Designing a minibinder for a fungal PUA-like domain-containing protein

The starting design is an 83-residue minibinder that rests its second and third helices against a helix near the start of the target, while its proline-rich tail runs across neighboring loops. The target is a PUA-like domain-containing protein from leotiomyceta, and the sequence shown may be just one domain of it. All structures and outcomes here come from computational predictions assessed at the interface, and none is measured.

Target sequence: MSAISPTRPDIVAFMVLAATALGVPSLPPPKDIFNFSGDDAALADEKLRLAIQGKKSATTSWPVPDPLYWGPGDLSVILDGQGRPGAVMRTVSFVQCLFRDVEEEFALAEAEGDYKSYHDGHVWFYNEVQEARKPAGERGVFGDESLVLCERFEVIYPVWRDKEKADDN

Starting binder: MTPEEKARFLRELRRELLAAIDAAADELSPERRRRYEEFAEGIVGEFARAPRVSEEQRERFVEAVAEMLRDHPDDPLPLIPPP

Predicted starting complex, target first:
């Protein structure tokens, strides 16, 4: 379950905007509300921008949520580094696999550089940021044998327009 | 919706949003008030560009903004894409 309530009024307002822009009466409440980088606000802003531009269309999760509280077709809200809602995404697909078995195409879709950058960046993040916040005796260890959830997604709001934002890369 | 009906819808939306901001004015710094007013103009723009609008969307949006102003006036505002 997402820690952030979909009834929080800024989320409700944002979902109304998204529905309005898409020409539908309403959208289902988001199943998840998150940012891409936890405590690194500048990185969260960058990954949000890349997702809106369509350059980032995948994300890796570890540990795999049990049970999974969202799936293909569900909506999520991506937050920026200040915790503001910034995009609505739709989950396209899930694949679970060992981290060593993540395909290069998926890694490139995370927009984190080449496969090595993807790999080393996630090893660093999960061990040195996510687990490091826990007491030493409670820390998991992330590595090549860890089971990950590989999610493909598309941002449905805002709609990206290269012509209007030529230098907004 | 006719152009006249949409224009009326947008005027009502703007009026309701500005009224909600005015009602919260004592709780807002001048900078926060300006940001809410800019947000409101961005919202009117989004609804103006929308293929379809409804009274239910307007009512839900205004209610959500009023709740933001009442309960979370200093929280950052949602992002609005540029026009």
């Amino acid at each position: 379950m997402s820690a952030i309530s979909p009834t929080r009024p800024d989320i409700v307002a944002f979902m109304v905007l998204a529905a309005t822009a898409l020409g539908v009466p309403s959208l289902p409440p988001p199943k998840d509300i998150f940012n891409f980088s936890g405590d690194d606000a500048a990185l969260a802003d960058e990954k949000l921008r890349l997702a809106i531009q369509g350059k980032k269309s995948a994300t890796t999760s570890w540990p795999v949520p049990d049970p999974l509280y969202w799936g293909p077709g569900d909506l999520s809200v991506i937050l920026d580094g200040q915790g503001r809602p910034g995009a609505v995404m739709r989950t396209v697909s899930f694949v679970q696999c060992l981290f060593r078995d993540v395909e290069e195409e998926f890694a490139l879709a995370e927009a984190e550089g080449d496969y090595k950058s993807y790999h080393d960046g996630h090893v660093w993040f999960y061990n040195e940021v996510q687990e490091a916040r826990k007491p030493a005796g409670e820390r998991g260890v992330f590595g090549d044998e860890s089971l990950v959830l590989c999610e493909r997604f598309e941002v449905i709001y805002p709609v990206w327009r290269d012509k209007e934002k030529a230098d907004d890369n | 919706m006719t152009p006249e009906e949409k224009a009326r819808f947008l005027r009502e939306l703007r009026r309701e949003l500005l009224a909600a901001i005015d009602a919260a004015a004592d709780e807002l710094s001048p900078e926060r008030r300006r940001r809410y007013e800019e947000f409101a103009e961005g919202i009117v723009g989004e609804f103006a560009r929308a293929p379809r609008v409804s009274e239910e969307q307007r009512e839900r949006f205004v209610e959500a903004v009023a709740e933001m102003l009442r309960d979370h006036p200093d929280d950052p505002l949602p992002l609005i894409p540029p026009p």

Binder residues I43, F47, F61 and A64 cover a nonpolar stripe on the target helix, formed by V12, A13, V16, L17 and T20. Binder R52 and Q57 hydrogen-bond to the backbone of the target loop just beyond it. Each mutant is made from and compared with the template, meaning the best design so far, and all mutations are in the binder.

1. Will F47L, A50N and L79R let the binder engage the target more strongly? No, the prediction is far less strongly. In the template, F47 and A50 meet target T20, and L79 lies against target D80, R84 and G86. The mutant cannot be placed reliably, so its contacts are unknown and no single mutation can be blamed.

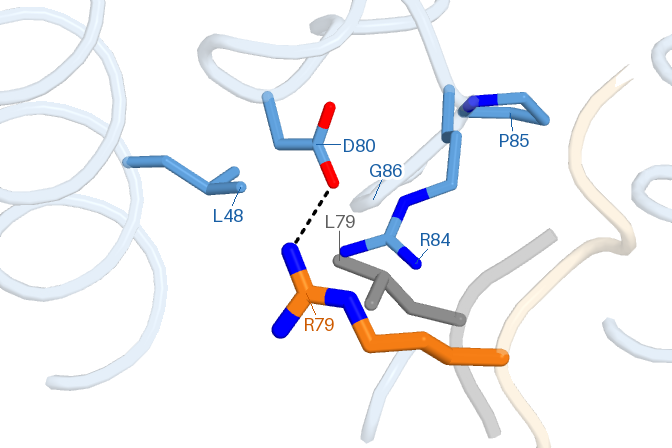
L79R near target D80, R84, P85 and G86, with the old side chain in gray, the new one in orange and target residues in blue. Dashes in these pictures mark polar contacts in a single prediction; the description keeps to bonds found in a majority of the models.

2. Does the Q57I mutant enhance binding? No, it reduces predicted binding. Q57, on the third helix, touches target T20 and hydrogen-bonds to the backbone of V24 and P25. Isoleucine has no polar side-chain group and only grazes this area, so the missing hydrogen bonds probably account for the loss.

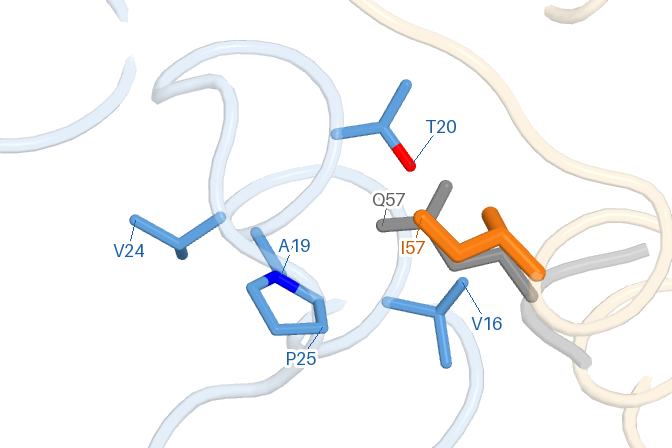
Q57I beside target V16, T20, V24 and P25.

3. What does Q57L do to affinity for the target? It lowers predicted affinity sharply. Leucine does settle against target V16 and T20, but that nonpolar contact apparently cannot replace the bonds made by glutamine's amide. The contacts do not explain why it fares worse than isoleucine.

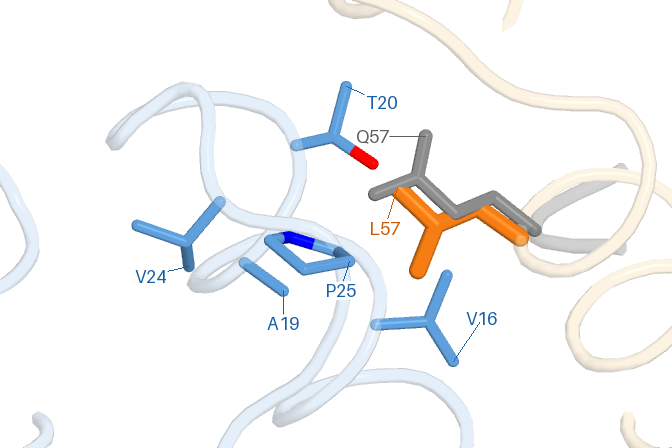
Q57L with target V16, T20, V24 and P25.

4. Will P51Q, E67W and P81Y together strengthen the binder's hold? No, the modelled hold is about the same. Q51 gives up proline's contact with target A21 and G23, while W67 touches target P9 as glutamate does. In the tail, Y81 keeps target Y157 and P158, adds target I52 and G86, and hydrogen-bonds to the G86 backbone. Gains and losses may cancel, and the template stays.

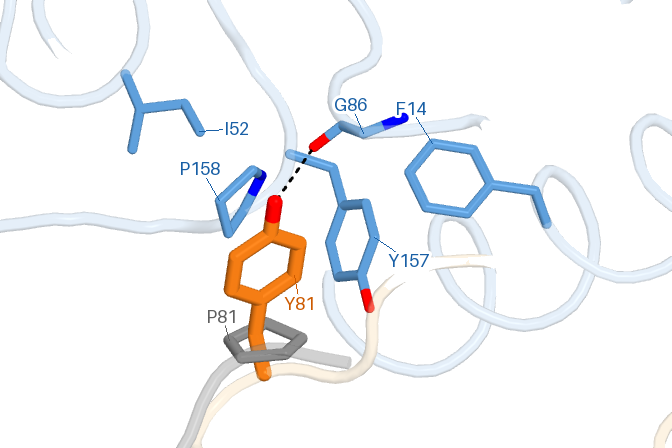
P81Y among target I52, G86, Y157 and P158.

5. Does H72N enhance binding? No, computed binding is essentially unaltered. H72, in the loop after the third helix, leans on target P9, whereas asparagine finds no lasting partner. That contact seems dispensable, as does the one between binder P82 and target K165, which also disappears.

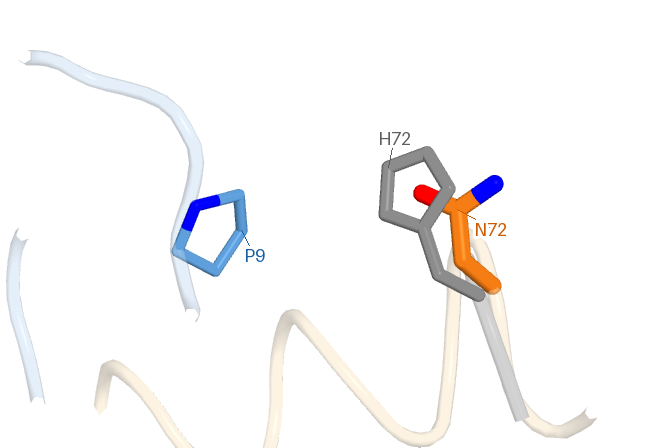
H72N near target P9.

6. What do F47D, Q57E and E67K do to affinity? They lower it greatly in the prediction, which offers no dependable pose. Plausibly, aspartate is costly to bury against target L17 and T20, and glutamate cannot donate hydrogen bonds to the target backbone as glutamine can. The charge beside target P9 also flips, and these effects cannot be separated.

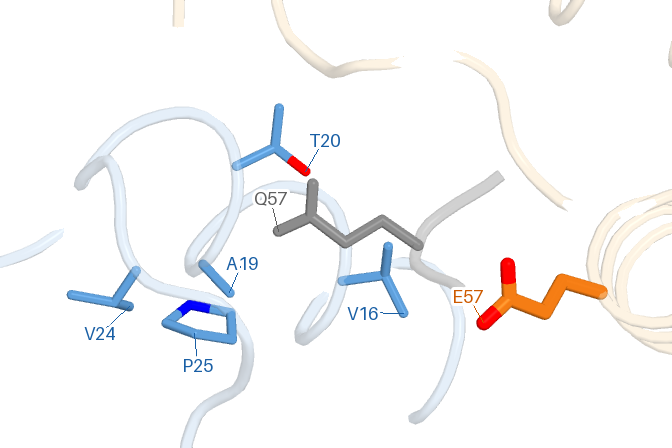
Q57E near target V16, T20, V24 and P25, with the mutant laid onto the template's pose.

7. Will A64M let the binder engage more strongly? No, it is expected to engage far less strongly. A64, on the third helix, sits against target V12 and A13. Methionine also reaches target V16, but binder I43 leaves target L17 and binder Q57 loses its bonds to target V24 and P25. The longer side chain seems to shift the helices out of their close fit.

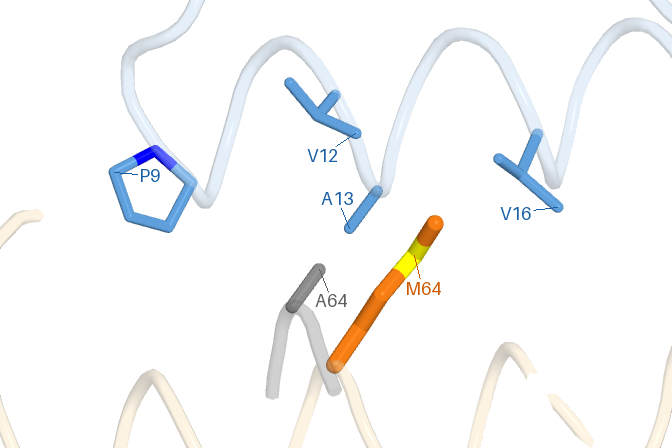
A64M with target P9, V12, A13 and V16.

8. Does the mutant carrying I43F, F61M and L77Q enhance binding? No, predicted binding falls a long way. F43 still meets target L17, M61 still covers target A13, V16 and L17, and position 77 trades a glancing touch on target R84 for one on Q82. Elsewhere, binder Q57 loses its bond to target P25, and binder P76 and P78 part from target R84 and D10, respectively. The combination may disturb how the whole binder sits.

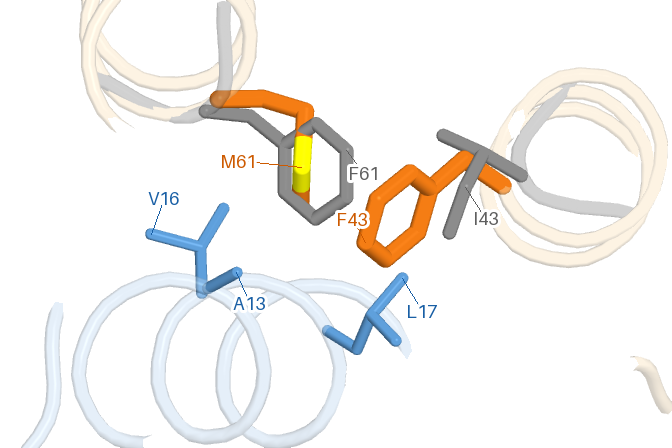
F61M and I43F beside target A13, V16 and L17.

9. What does R52I do to affinity? It lowers the computed affinity. R52, in the loop between the second and third helices, hydrogen-bonds to the backbone of target G23. Isoleucine touches that glycine without bonding to it, which suggests that this stretch of target backbone prefers a polar partner.

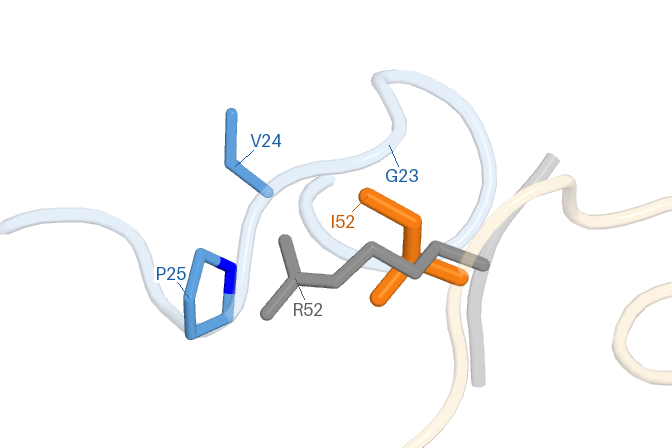
R52I near target G23, V24 and P25.

10. Will A50N, P51Y and L79K tighten the interaction? No, it is predicted to be much weaker. N50 stays on target T20, but Y51 loses target A21 and G23. K79 retains only target R84, giving up D80, G86 and the backbone hydrogen bond with P85. A positive charge beside that arginine may be unfavorable, as in mutant 1, but both mutants also carry A50N, so the cause remains open.

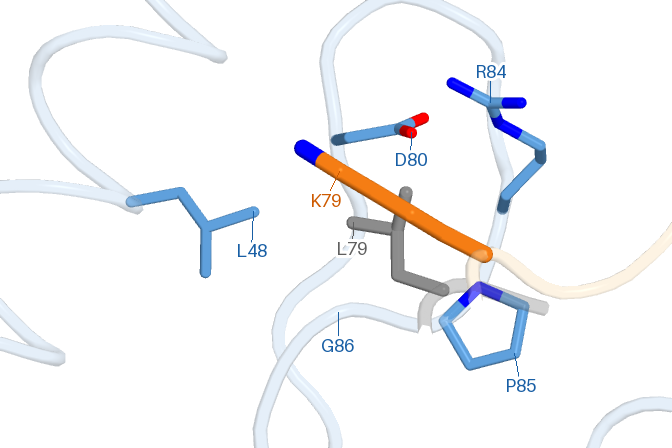
L79K with target D80, R84, P85 and G86.

11. Does E67W on its own enhance binding? No, it greatly reduces predicted binding. E67, on the third helix, touches target P9, and with tryptophan there the binder has no trustworthy placement. Mutant 4 carries the same mutation with no net penalty, so its effect apparently depends on the accompanying changes, for reasons the contacts do not reveal.

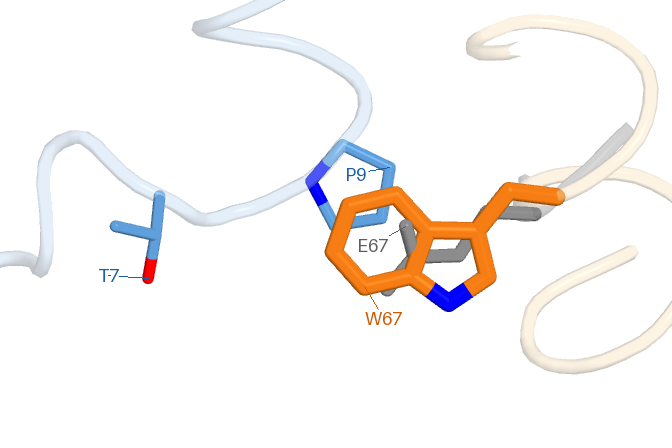
E67W near target T7 and P9.

12. What do E46Q, P82K and P83F do to affinity? They lower the expected affinity steeply. In the template, E46 meets target L17, P82 meets target K165, and P83 brushes target E164. Replacing the prolines could loosen the tail, but the mutant's pose is too uncertain to show this or to exclude a role for E46Q.

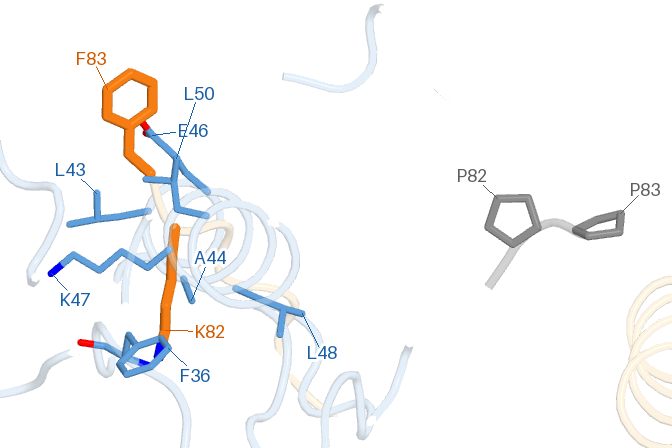
P83F and P82K near target F36, L43, K47 and L50, with the mutant laid onto the template's pose.

13. Will Q57F let the binder engage more strongly? No, less strongly, according to the model. The ring spreads over target V16, A19, T20 and P25 but cannot make glutamine's bonds to the backbone. As with isoleucine and leucine, nonpolar contact seems a poor exchange for them.

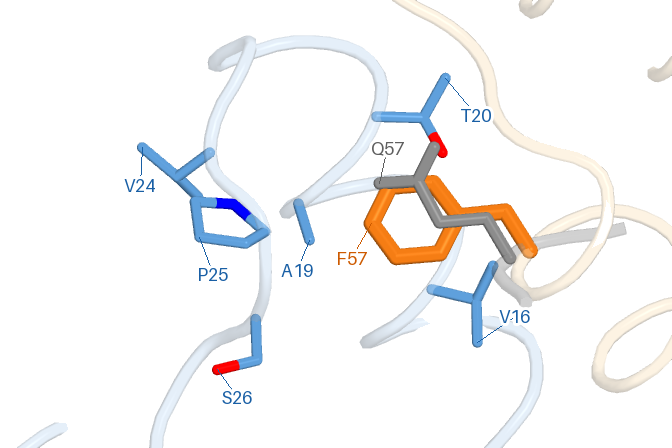
Q57F among target V16, A19, T20 and P25.

14. Does the mutant with F47T, F61L and P78F enhance binding? Yes, it enhances predicted binding and becomes the template. In the tail, F78 keeps proline's contacts with target D10 and P85 and adds A13 and F14. Nearby, the backbone of binder L77 bonds to target R84, and binder I80 reaches target L17. The smaller T47 loses target L17, L61 loses target A13, and binder Q57 loses its bond to target P25. The new ring, bridging the target's helix and loop, is a plausible source of the gain, although it is not tested alone.

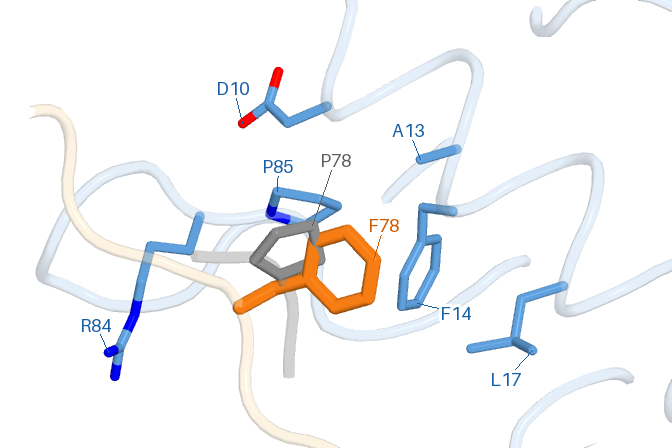
P78F with target D10, A13, F14 and P85.

15. What do Q57Y, R60H and F78Q do to affinity? They lower predicted affinity severely, and the binder adopts a different pose. Y57 lies on target V16 and L17 without glutamine's bond to V24. H60 loses arginine's bond to the backbone of target P25 and only skims V16. Q78 keeps no steady contact in place of the ring's. Polar and nonpolar anchors vanish together, so their shares of the loss are unknown.

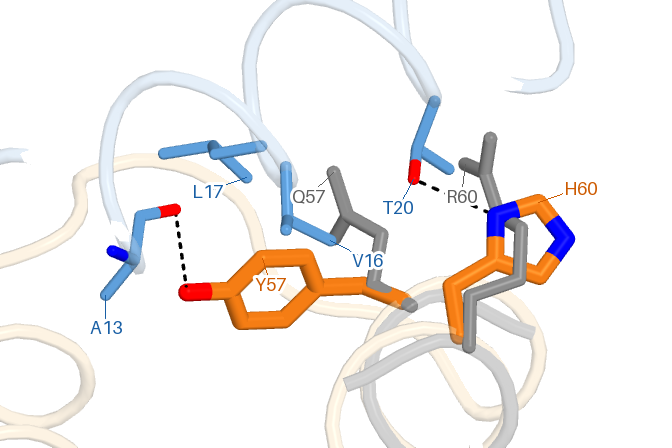
Q57Y and R60H near target A13, V16, L17 and T20, with the template laid onto the mutant's pose.

16. Will L79Y give a stronger grip on the target? No, the computed grip is about as strong, and the template stays. L79 now rests only on target R84, and tyrosine makes no stable contact, so this side chain seems to contribute little here. Binder R52 also loses its bond to target G23, perhaps offset by binder I43 returning to target L17.

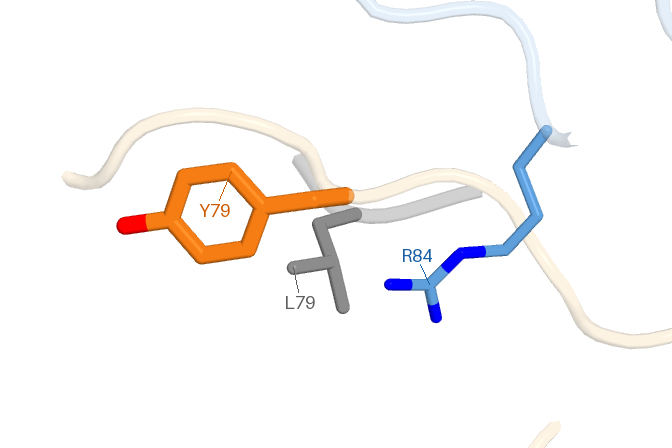
L79Y near target R84.

17. Does P51L enhance binding? No, predicted binding is about the same, and proline is retained. Leucine drops this loop position's contact with target G23, while contacts elsewhere, mostly in the tail, are both gained and lost. Position 51 appears to carry little of the interface.

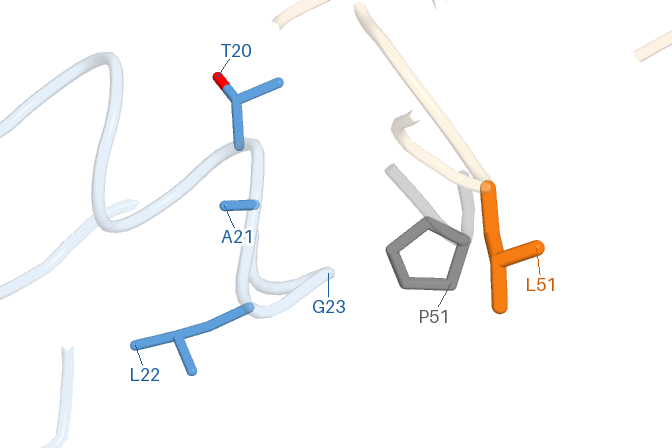
P51L beside target T20, A21, L22 and G23.

18. What does T47F do to affinity? It raises predicted affinity, and the mutant becomes the template. On the second helix, threonine touches only target T20, while the restored phenylalanine covers L17 too. Binder I43 regains target L17, binder L61 reaches target A13, and binder Q57 recovers its bond to target P25, though binder E46 parts from target Y157. The ring probably seats the helices better, and mutant 14 evidently improves despite F47T.

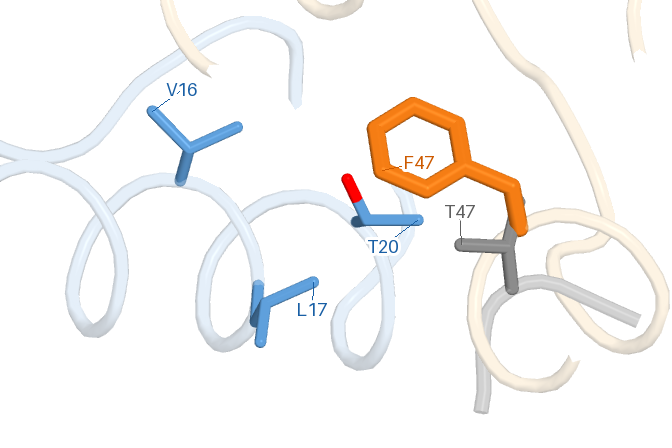
T47F with target V16, L17 and T20.

The best design overall is mutant 18, which differs from the start only by F61L and P78F. Its interface is modelled with confidence, and its predicted binding is far better than the starting design's.

Final binder: MTPEEKARFLRELRRELLAAIDAAADELSPERRRRYEEFAEGIVGEFARAPRVSEEQRERLVEAVAEMLRDHPDDPLFLIPPP

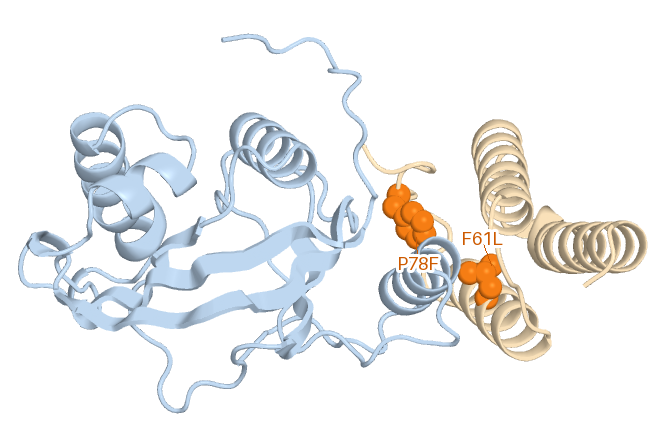
The final complex, with the target in pale blue, the binder in pale orange and the side chains changed by F61L and P78F as orange spheres.

The predictions favor a binder that covers the target's nonpolar helix face with side chains of fitting size. That means phenylalanine at binder position 47 over target L17 and T20, and a small alanine at 64 against target V12 and A13. They also favor, as a pair, leucine at 61 over target A13, V16 and L17 and phenylalanine at 78 between that helix and target P85.

Along the backbone of target G23 to P25, they favor hydrogen-bond donors, namely glutamine at binder position 57 and, on thinner evidence, arginine at 52. Binder positions 51, 72 and 79 each tolerate a substitution without gaining from it. The changes to avoid are nonpolar residues at 52 or 57, extra bulk at 64, and tryptophan at 67 on its own. Charges at 47 or 79 and glutamine at 78 are suspect too, though they appear only alongside other mutations.